Tuning an antibody Fv against a bacterial XRE family transcriptional regulator

The target, an XRE family transcriptional regulator: MSTSKRPWWDWVQKHLDDHNLLAADMVKRCSFDHARVSRWREGVNASVPHSKEVAEFFGMDVREGLIAAGYLTREESGLAEGSQAAKPRRLHVADLTDEELVDELARRLASRT

The starting antibody Fv: VH: EVQLQQSGAELVKPGASVKLSCTASGFSFSQIAFHWVKQRPEKGLEWIGRIVLAYGDTKYDPKFQDKATITADTSSNTAYLQLSSLTSEDTAVYYCAGSGEEDDDYWGQGTTLTVSS VL: DIQMTQSPASLSASVGETVTITCRASGNIDGDFAWYQQKQGKSPQLLVYNSKRLDDGVPSRFSGSGSGTQYSLKINSLQPEDFGSYYCQHHYDSPRTFGGGTKLEIK

Modelled complex:
């Protein structure tokens, strides 16, 4: 019998990939740092606060993060089966500091080449 | 064998600013993070903040947000700590510490800052 | 912010004794936790990471334990080179915070 050995990280990685984002993009906007992400990559599930924060980063209902981290089943959550994820939250100019805006523009220009 | 070399001791007057540096060598990874740590005489260690060299992103302890500015220069593998509006409370040894991909930890030798009128 | 409460603040012990230093986090840090040793006049050095893994070259008489919010460093059979200051630190969330330190002195 085979199950995912890191269900939380696999869920996070999928959504990063789907939105063409790096783990560093997530770390920049969230309370945790790269060391905690490394623990997730090793198969540790997120805490309740971190699972909600990551769901919010993806623009999703926080219950999606709780399900992914193993705190709820989908049935317990009240979410519809296969509930549609919100559109990825786009970085808005109003959401960025001046330094963050410059960094984001530089990253986008580098990716064009 | 990562090595961190910090700039020399500083003696400055209250109200001035200072910029301390920390240069890393001997690392083979692109994502070294530089942490700055303050230690006053007979006090413990205080984490100020950190910068990830490759990305330039920073995080700070809120109590240092109006005191400290952390920057980096990727071409010289150097992180900087700028301290503004210096007071006697800023007299301390300042350490840089580097971390790699996992829990690797490397420390510079420390820079003594003395703020004296 | 997560605060680290380290105890005791100072400790006197003889060579050969066993001592324990503790840290309590104000919130769950899930083992994102390290112990540092600082000898007089030197930079801190990593001793234990991920709450219980010894850094390279650290003698096996050191051991870290704990989970959740409660963590301990045990030093069996103290040696002369073990005297100095010890600090805990979490890296679970920003800001990372250190405990207040424990000064371990020879009796």
């Amino acid at each position: 019998m085979s199950t995912s050995k890191r269900p939380w990280w696999d869920w996070v990685q999928k959504h990063l990939d789907d939105h063409n984002l790096l783990a560093a993009d997530m770390v920049k906007r969230c309370s945790f740092d790269h060391a905690r992400v490394s623990r997730w990559r090793e198969g540790v599930n997120a805490s309740v606060p971190h699972s909600k924060e990551v769901a919010e980063f993806f623009g999703m209902d926080v219950r999606e993060g709780l399900i992914a981290a193993g705190y709820l089943t989908r049935e317990e959550s009240g979410l519809a089966e296969g509930s549609q994820a919100a559109k990825p939250r786009r970085l808005h100019v109003a959401d960025l500091t001046d330094e963050e805006l410059v960094d984001e523009l530089a990253r986008r220009l580098a990716s064009r080449t | 064998e990562v090595q961190l070399q910090q700039s020399g001791a500083e003696l400055v007057k209250p109200g001035a600013s200072v910029k301390l540096s920390c240069t890393a060598s001997g690392f083979s990874f692109s994502q070294i993070a530089f942490h700055w740590v303050k230690q006053r005489p007979e006090k413990g260690l205080e984490w100020i903040g950190r910068i990830v060299l490759a990305y330039g992103d920073t995080k700070y302890d809120p109590k240092f947000q109006d005191k400290a500015t952390i920057t980096a220069d990727t071409s010289s593998n150097t992180a900087y700590l700028q301290l503004s509006s210096l007071t006697s409370e800023d007299t301390a040894v300042y350490y840089c510490a580097g971390s790699g991909e996992e829990d690797d930890d490397y420390w510079g030798q420390g820079t003594t800052l003395t703020v004296s009128s | 912010d997560i605060q680290m409460t380290q105890s005791p603040a100072s400790l006197s012990a003889s060579v050969g004794e066993t001592v324990t230093i503790t840290c309590r986090a104000s919130g769950n840090i899930d083992g994102d936790f390290a112990w540092y040793q600082q000898k007089q006049g030197k930079s801190p050095q990593l001793l234990v990471y991920n709450s219980k893994r010894l850094d390279d070259g650290v003698p096996s008489r050191f051991s870290g334990s704990g989970s959740g919010t409660q963590y301990s460093l045990k030093i069996n059979s103290l040696q002369p080179e073990d005297f100095g200051s010890y600090y805990c630190q979490h890296h679970y969330d920003s800001p990372r915070t250190f405990g207040g330190g424990t000064k371990l002195e020879i009796k």

Numbering is sequential along each chain. Binder residues carry VH or VL, and unlabelled residues belong to the target. All structures and binding effects here come from computation rather than measurement.

The site spans helices and loops, chiefly from Ala24 to Glu42, along with Ser47 and His50. In the starting design, CDR-H2 meets the stretch from Ala24 to His34, CDR-L1 faces Arg36 and Arg39, and CDR-L3 contacts Ser31, Ala35, Arg36, Ser47 and His50. Each step edits the current lead, meaning the best design so far.

1. Q: Are lysine in place of VH Glu102, isoleucine in place of VH Asp104 and leucine in place of VL Asp93 a help, a hindrance or neither? A: A predicted hindrance. VH Glu102 sits near the like-charged Glu42, VH Asp104 has no stable contact, and VL Asp93 hydrogen-bonds to Ser31 and His50. Leucine's side chain cannot make those bonds, which may outweigh any relief of repulsion, but the variant cannot be placed reliably.

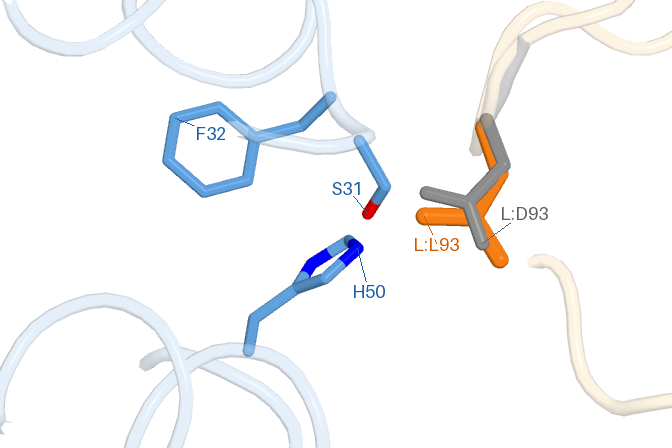
Leucine (orange) in place of VL Asp93 (gray), overlaid on the earlier pose, with target Ser31, Phe32 and His50 in blue. Here and below, any dashes link polar atoms that lie close in one sampled model; the discussion ignores those that don't recur across predictions.

2. Q: How does a variant with histidine in place of VH Tyr55, glutamine in place of VL Gly31 and methionine in place of VL His91 compare with the current lead? A: Its predicted affinity falls short. The original residues respectively rest against Ala24, graze Arg39 and pack against Ala35. With the new pose uncertain, no single edit can be blamed.

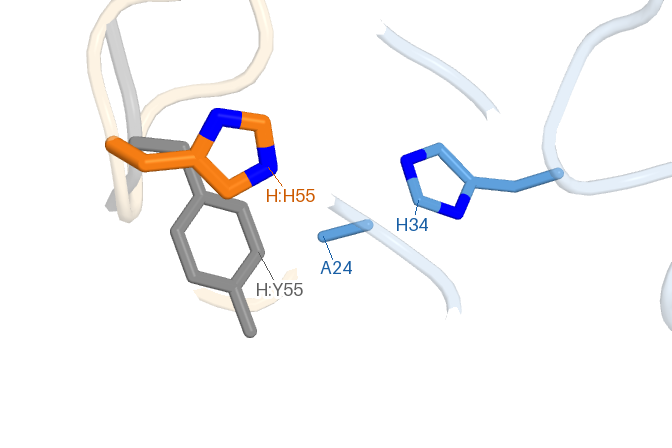
Histidine in place of VH Tyr55, overlaid on the earlier pose near Ala24 and His34.

3. Q: Does histidine in place of VH Tyr55, alone, make the association less stable? A: Yes, the modelled association is less stable. Tyrosine lies against Ala24, and a smaller, more polar ring may cover that methyl group less well, though no dependable pose shows this.

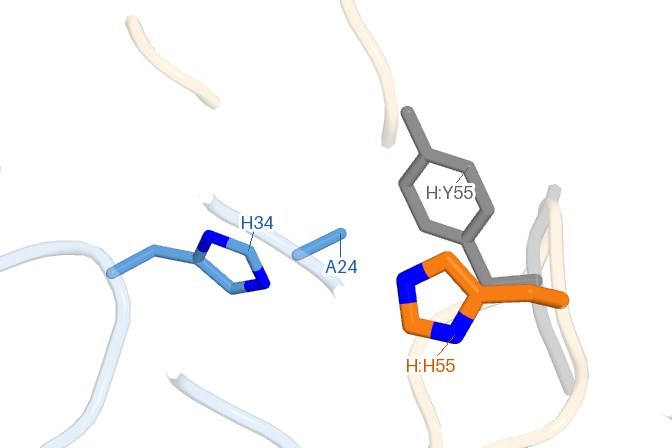
Ala24 and His34 with histidine in place of VH Tyr55, laid onto the earlier pose.

4. Q: Does binding get worse or better with asparagine in place of VH Glu102 and glutamine in place of VL Asp32? A: Worse, by prediction. One edit removes a negative charge near Glu42, while the other removes the charge that forms salt bridges with Arg36 and Arg39. That loss plausibly dominates, but the new contacts are unknown.

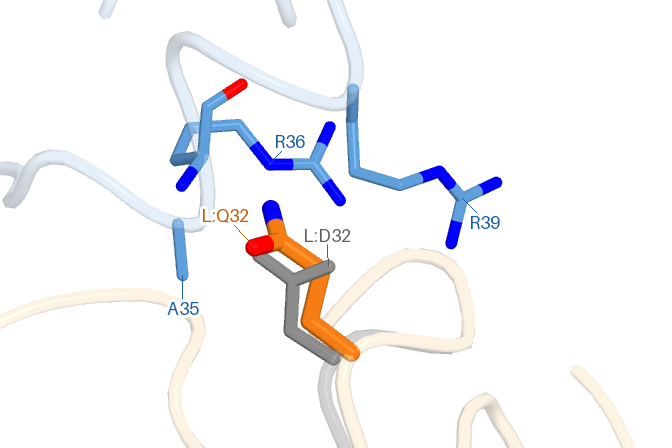
Glutamine in place of VL Asp32, overlaid on the earlier pose near Ala35, Arg36 and Arg39.

5. Q: What is the verdict on glutamine in place of VH Arg50, leucine in place of VL Asp30 and serine in place of VL Asp32? A: A hindrance to predicted binding. VH Arg50 pairs with Asp33, VL Asp30 with Arg36, and VL Asp32 with Arg36 and Arg39. Neutral side chains cannot keep these salt bridges, which may be why the variant finds no clear pose.

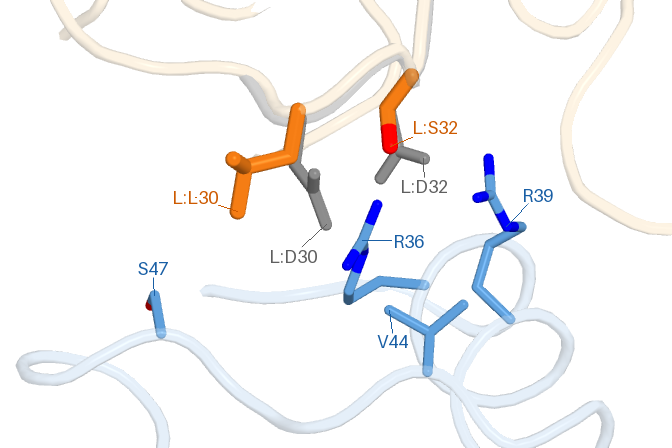
Leucine in place of VL Asp30 and serine in place of VL Asp32, overlaid on the earlier pose near Arg36 and Arg39.

6. Q: How does tyrosine in place of VL His91 compare with the current lead? A: It comes out ahead in predicted affinity and is carried forward. Both rings pack against Ala35, so the partner is unchanged. Alanine's small side chain leaves room on a helix surface, and the larger ring may fill it better.

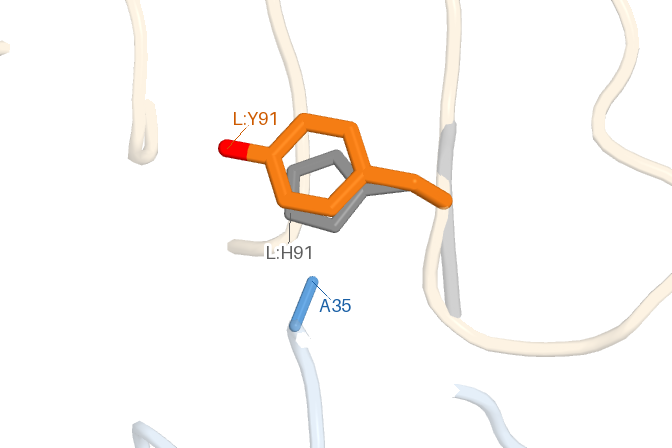
Tyrosine in place of VL His91, beside Ala35.

7. Q: Does lysine in place of VL Tyr91 make the association less stable? A: Yes, far less stable in the prediction. The ring against Ala35 gives way to a flexible, charged chain, and the pose becomes uncertain. A methyl group flanked by the target's arginines is probably a poor neighbour for positive charge.

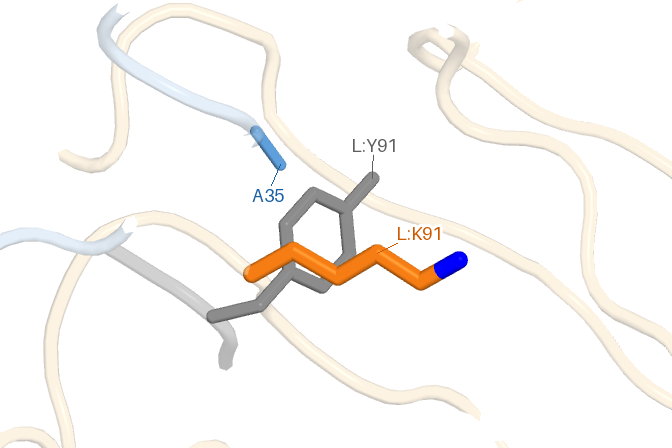
Lysine in place of VL Tyr91, with Ala35.

8. Q: Does binding get worse or better with glycine in place of VL Tyr91? A: Far worse, as computed. Glycine has no side chain to cover Ala35, and no trustworthy pose emerges. Since it adds no charge, lost packing or a looser loop seems enough to do harm.

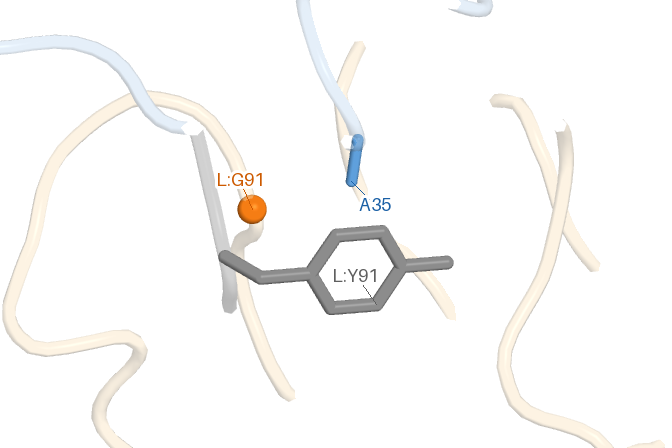
Glycine in place of VL Tyr91, with Ala35.

9. Q: Are tyrosine in place of VL Asp30 and phenylalanine in place of VL Tyr91 a help, a hindrance or neither? A: A large predicted hindrance. VL Tyr30 rests on Ser47, giving up the salt bridge and backbone hydrogen bond with Arg36. VL Phe91 leaves Ala35 and only brushes Arg36 and Arg39. VL Tyr92 shifts its packing from Arg36 to Ser47, while VH Lys59 gains a hydrogen bond to the Phe32 backbone. A weaker hold on Ala35 and Arg36 is a likely cause, though neither edit is isolated.

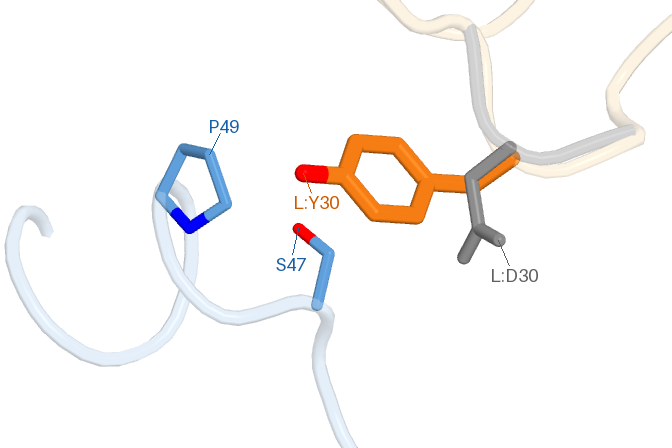
Tyrosine in place of VL Asp30 near Ser47 and Pro49, with the old binder laid onto the new pose.

10. Q: How does arginine in place of VL Tyr91 compare with the current lead? A: It falls far short in predicted affinity. Its placement is unresolved, but bulk alone apparently cannot replace tyrosine against Ala35. Together with lysine and glycine, it suggests that this spot suits a large, uncharged ring.

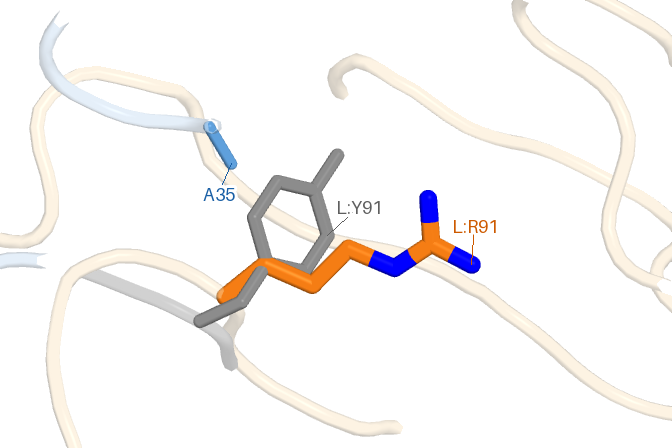
Arginine in place of VL Tyr91, overlaid on the earlier pose beside Ala35.

11. Q: Does leucine in place of VL Tyr92 make the association less stable? A: Yes, it is predicted to be much less stable. Tyrosine lies against Arg36 and His50 and hydrogen-bonds to Ser47. Leucine offers neither a flat face nor a hydroxyl, so both roles probably suffer, although the variant's contacts cannot be read.

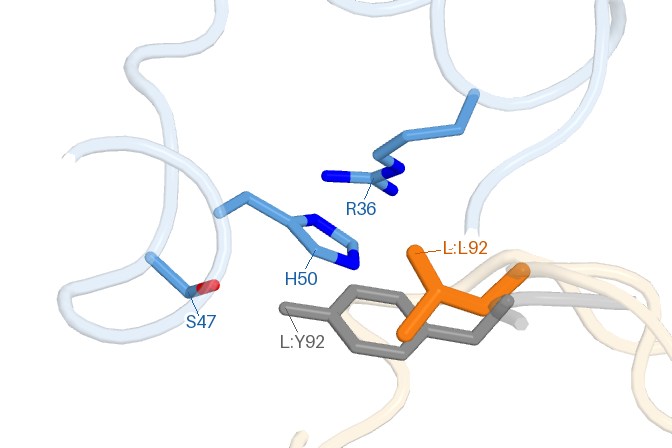
Leucine in place of VL Tyr92, overlaid on the earlier pose among Arg36, Ser47 and His50.

12. Q: Does binding get worse or better with alanine in place of VL Ser94? A: Worse, according to the prediction. Both residues make the same backbone-to-backbone hydrogen bond with Ser31, so the contacts do not explain the loss.

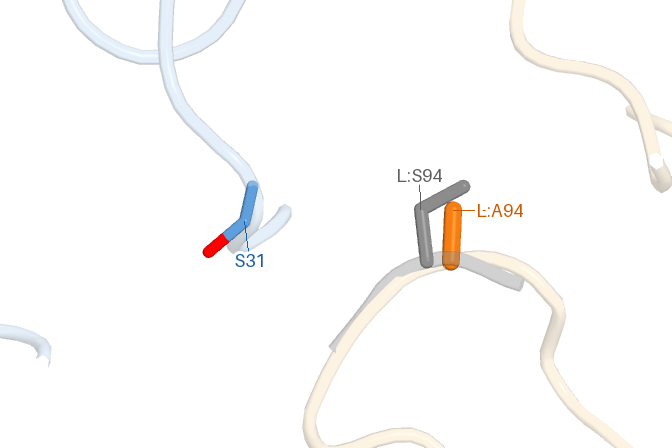
Alanine in place of VL Ser94, beside Ser31.

13. Q: What is the verdict on valine in place of VL Ile29, glycine in place of VL Asp32 and phenylalanine in place of VL Tyr92? A: A major hindrance to modelled binding. VL Ile29 only grazes Arg36, but VL Asp32 pairs with Arg36 and Arg39, and VL Tyr92 hydrogen-bonds to Ser47. Removing the carboxylate and hydroxyl could each matter, and there is no reliable pose to help separate them.

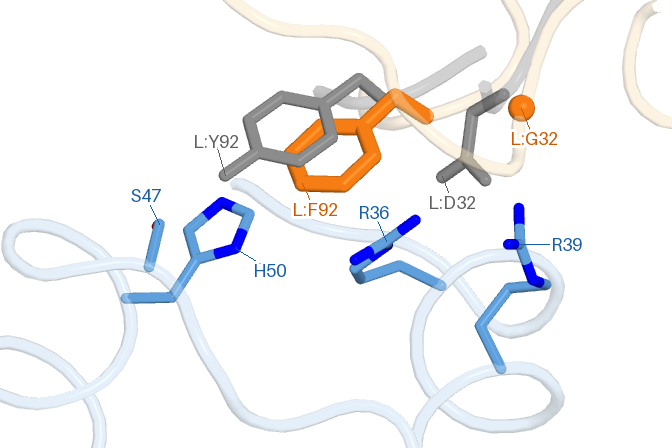
Phenylalanine in place of VL Tyr92 and glycine in place of VL Asp32, overlaid on the earlier pose near Arg36, Arg39, Ser47 and His50.

14. Q: How does a variant with alanine in place of VH Tyr55, histidine in place of VH Lys59 and phenylalanine in place of VL Asp93 compare with the current lead? A: Its expected affinity is far lower. The edits put at risk, respectively, packing against Ala24, hydrogen bonds to the Val27 and Cys30 backbone, and hydrogen bonds to Ser31 and His50. Histidine may lack lysine's reach, but the pose is uncertain and each edit's share unknown.

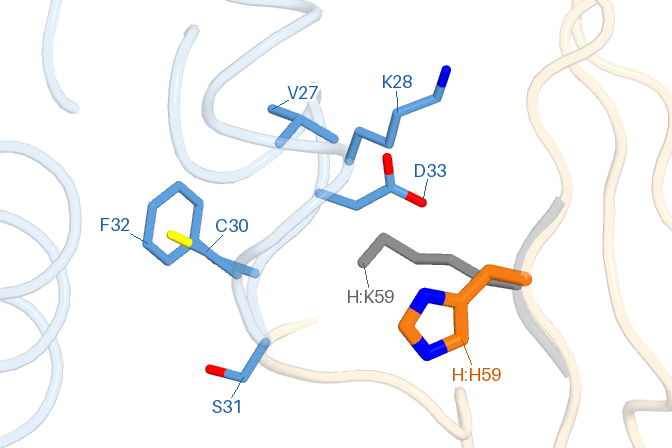
Histidine in place of VH Lys59, overlaid on the earlier pose near Val27, Cys30 and Asp33.

15. Q: Do leucine in place of VH Ile32, tyrosine in place of VH Ala33 and aspartate in place of VL Gly31 make the association less stable? A: No, it is predicted to be far more stable, and all three are carried forward. VH Tyr33 packs against His34, where alanine makes no lasting contact. VH position 32 still has no steady partner, and VL position 31 still just brushes Arg39. Elsewhere, VH Asp57 gains a salt bridge with Lys28, and VH Lys59 a hydrogen bond to the Phe32 backbone. The new ring is a plausible contributor, but it is not tested alone.

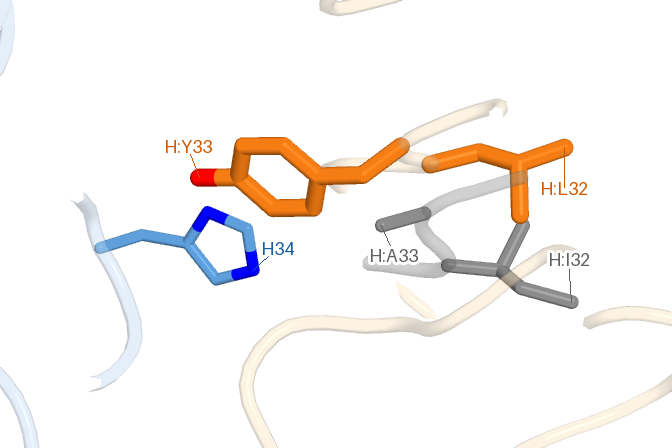
Tyrosine in place of VH Ala33 and leucine in place of VH Ile32, with His34.

16. Q: Does binding get worse or better with aspartate in place of VH Ser99 and threonine in place of VH Gly100? A: Better, as modelled, and both join the current lead. Where serine hardly reaches His34, VH Asp99 packs against it and forms a hydrogen bond, as suits a carboxylate beside an imidazole. VH Thr100 adds a light touch on His34. VH Asp103 takes over the Arg39 salt bridge from VL Asp32, while VH Lys59 stops packing against Asp33 and VL Asp30 against Arg36. The pair's gains appear to outweigh these losses.

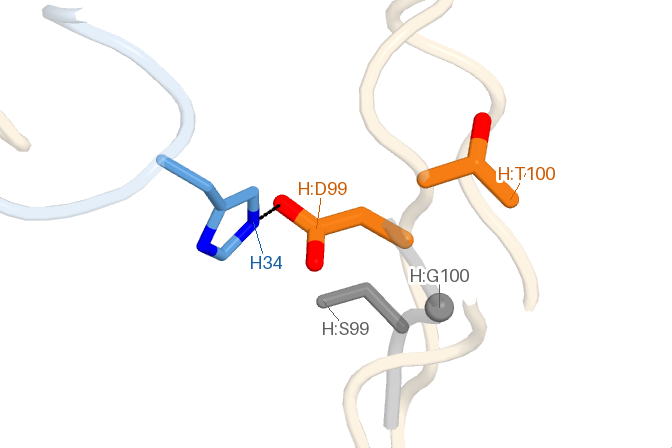
Aspartate in place of VH Ser99 and threonine in place of VH Gly100, with His34.

17. Q: Are histidine in place of VH Tyr33, tyrosine in place of VH His35 and glutamine in place of VH Asp57 a help, a hindrance or neither? A: A large hindrance in the prediction. VH His33 keeps the packing against His34 and adds a hydrogen bond, but VH position 35 loses its faint contact there. VH Gln57 still lies against Lys28, without aspartate's salt bridges to Lys28 and Arg107. The Asp33 salt bridge passes from VH Arg50 to VL Arg96, and packing is lost between VH Lys59 and Val27 and between VH Asp99 and His34. The lost charge pairs and packing probably exceed the gains.

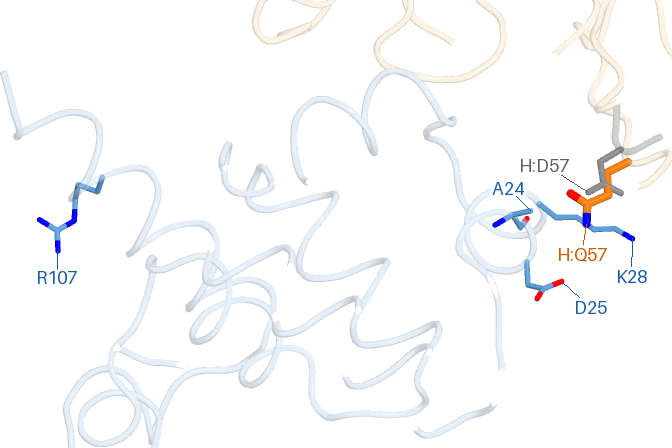
Glutamine in place of VH Asp57, with Ala24, Asp25, Lys28 and Arg107.

The best design is that of step 16, combining VH Leu32, VH Tyr33, VH Asp99, VH Thr100, VL Asp31 and VL Tyr91. It is predicted to bind far better than the start, with a confidently modelled interface.

Its sequence: VH: EVQLQQSGAELVKPGASVKLSCTASGFSFSQLYFHWVKQRPEKGLEWIGRIVLAYGDTKYDPKFQDKATITADTSSNTAYLQLSSLTSEDTAVYYCAGDTEEDDDYWGQGTTLTVSS VL: DIQMTQSPASLSASVGETVTITCRASGNIDDDFAWYQQKQGKSPQLLVYNSKRLDDGVPSRFSGSGSGTQYSLKINSLQPEDFGSYYCQHYYDSPRTFGGGTKLEIK

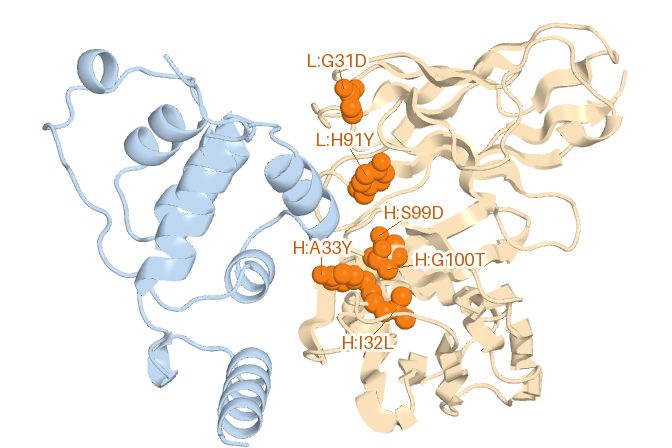
The final complex, with the target pale blue, the binder pale orange and side chains that differ from the start as orange spheres.

Against this target, the predictions favor aromatic rings at the centre of the site: VH Tyr33 on His34, VL Tyr91 on Ala35, and VL Tyr92 against Arg36 and His50 with its hydrogen bond to Ser47. They also prefer tyrosine to histidine at VH position 55, over Ala24.

Around these rings, the favored design matches charges. VL Asp30 and VL Asp32 meet Arg36, VH Asp103 meets Arg39 despite nearby Glu42, VH Glu101 meets Arg41, VH Asp57 meets Lys28 and Arg107, and VH Arg50 meets Asp33. Polar side chains supply hydrogen bonds: VH Asp99 to His34, VL Asp93 to Ser31 and His50, and the long VH Lys59 to the target backbone. Support for these positions comes from modelled contacts and combined edits, so their individual worth is less certain.

The predictions argue against positive charge or glycine at VL position 91, leucine at VL position 92, alanine at VL position 94, and combinations that strip away the acids facing the target's arginines and lysine.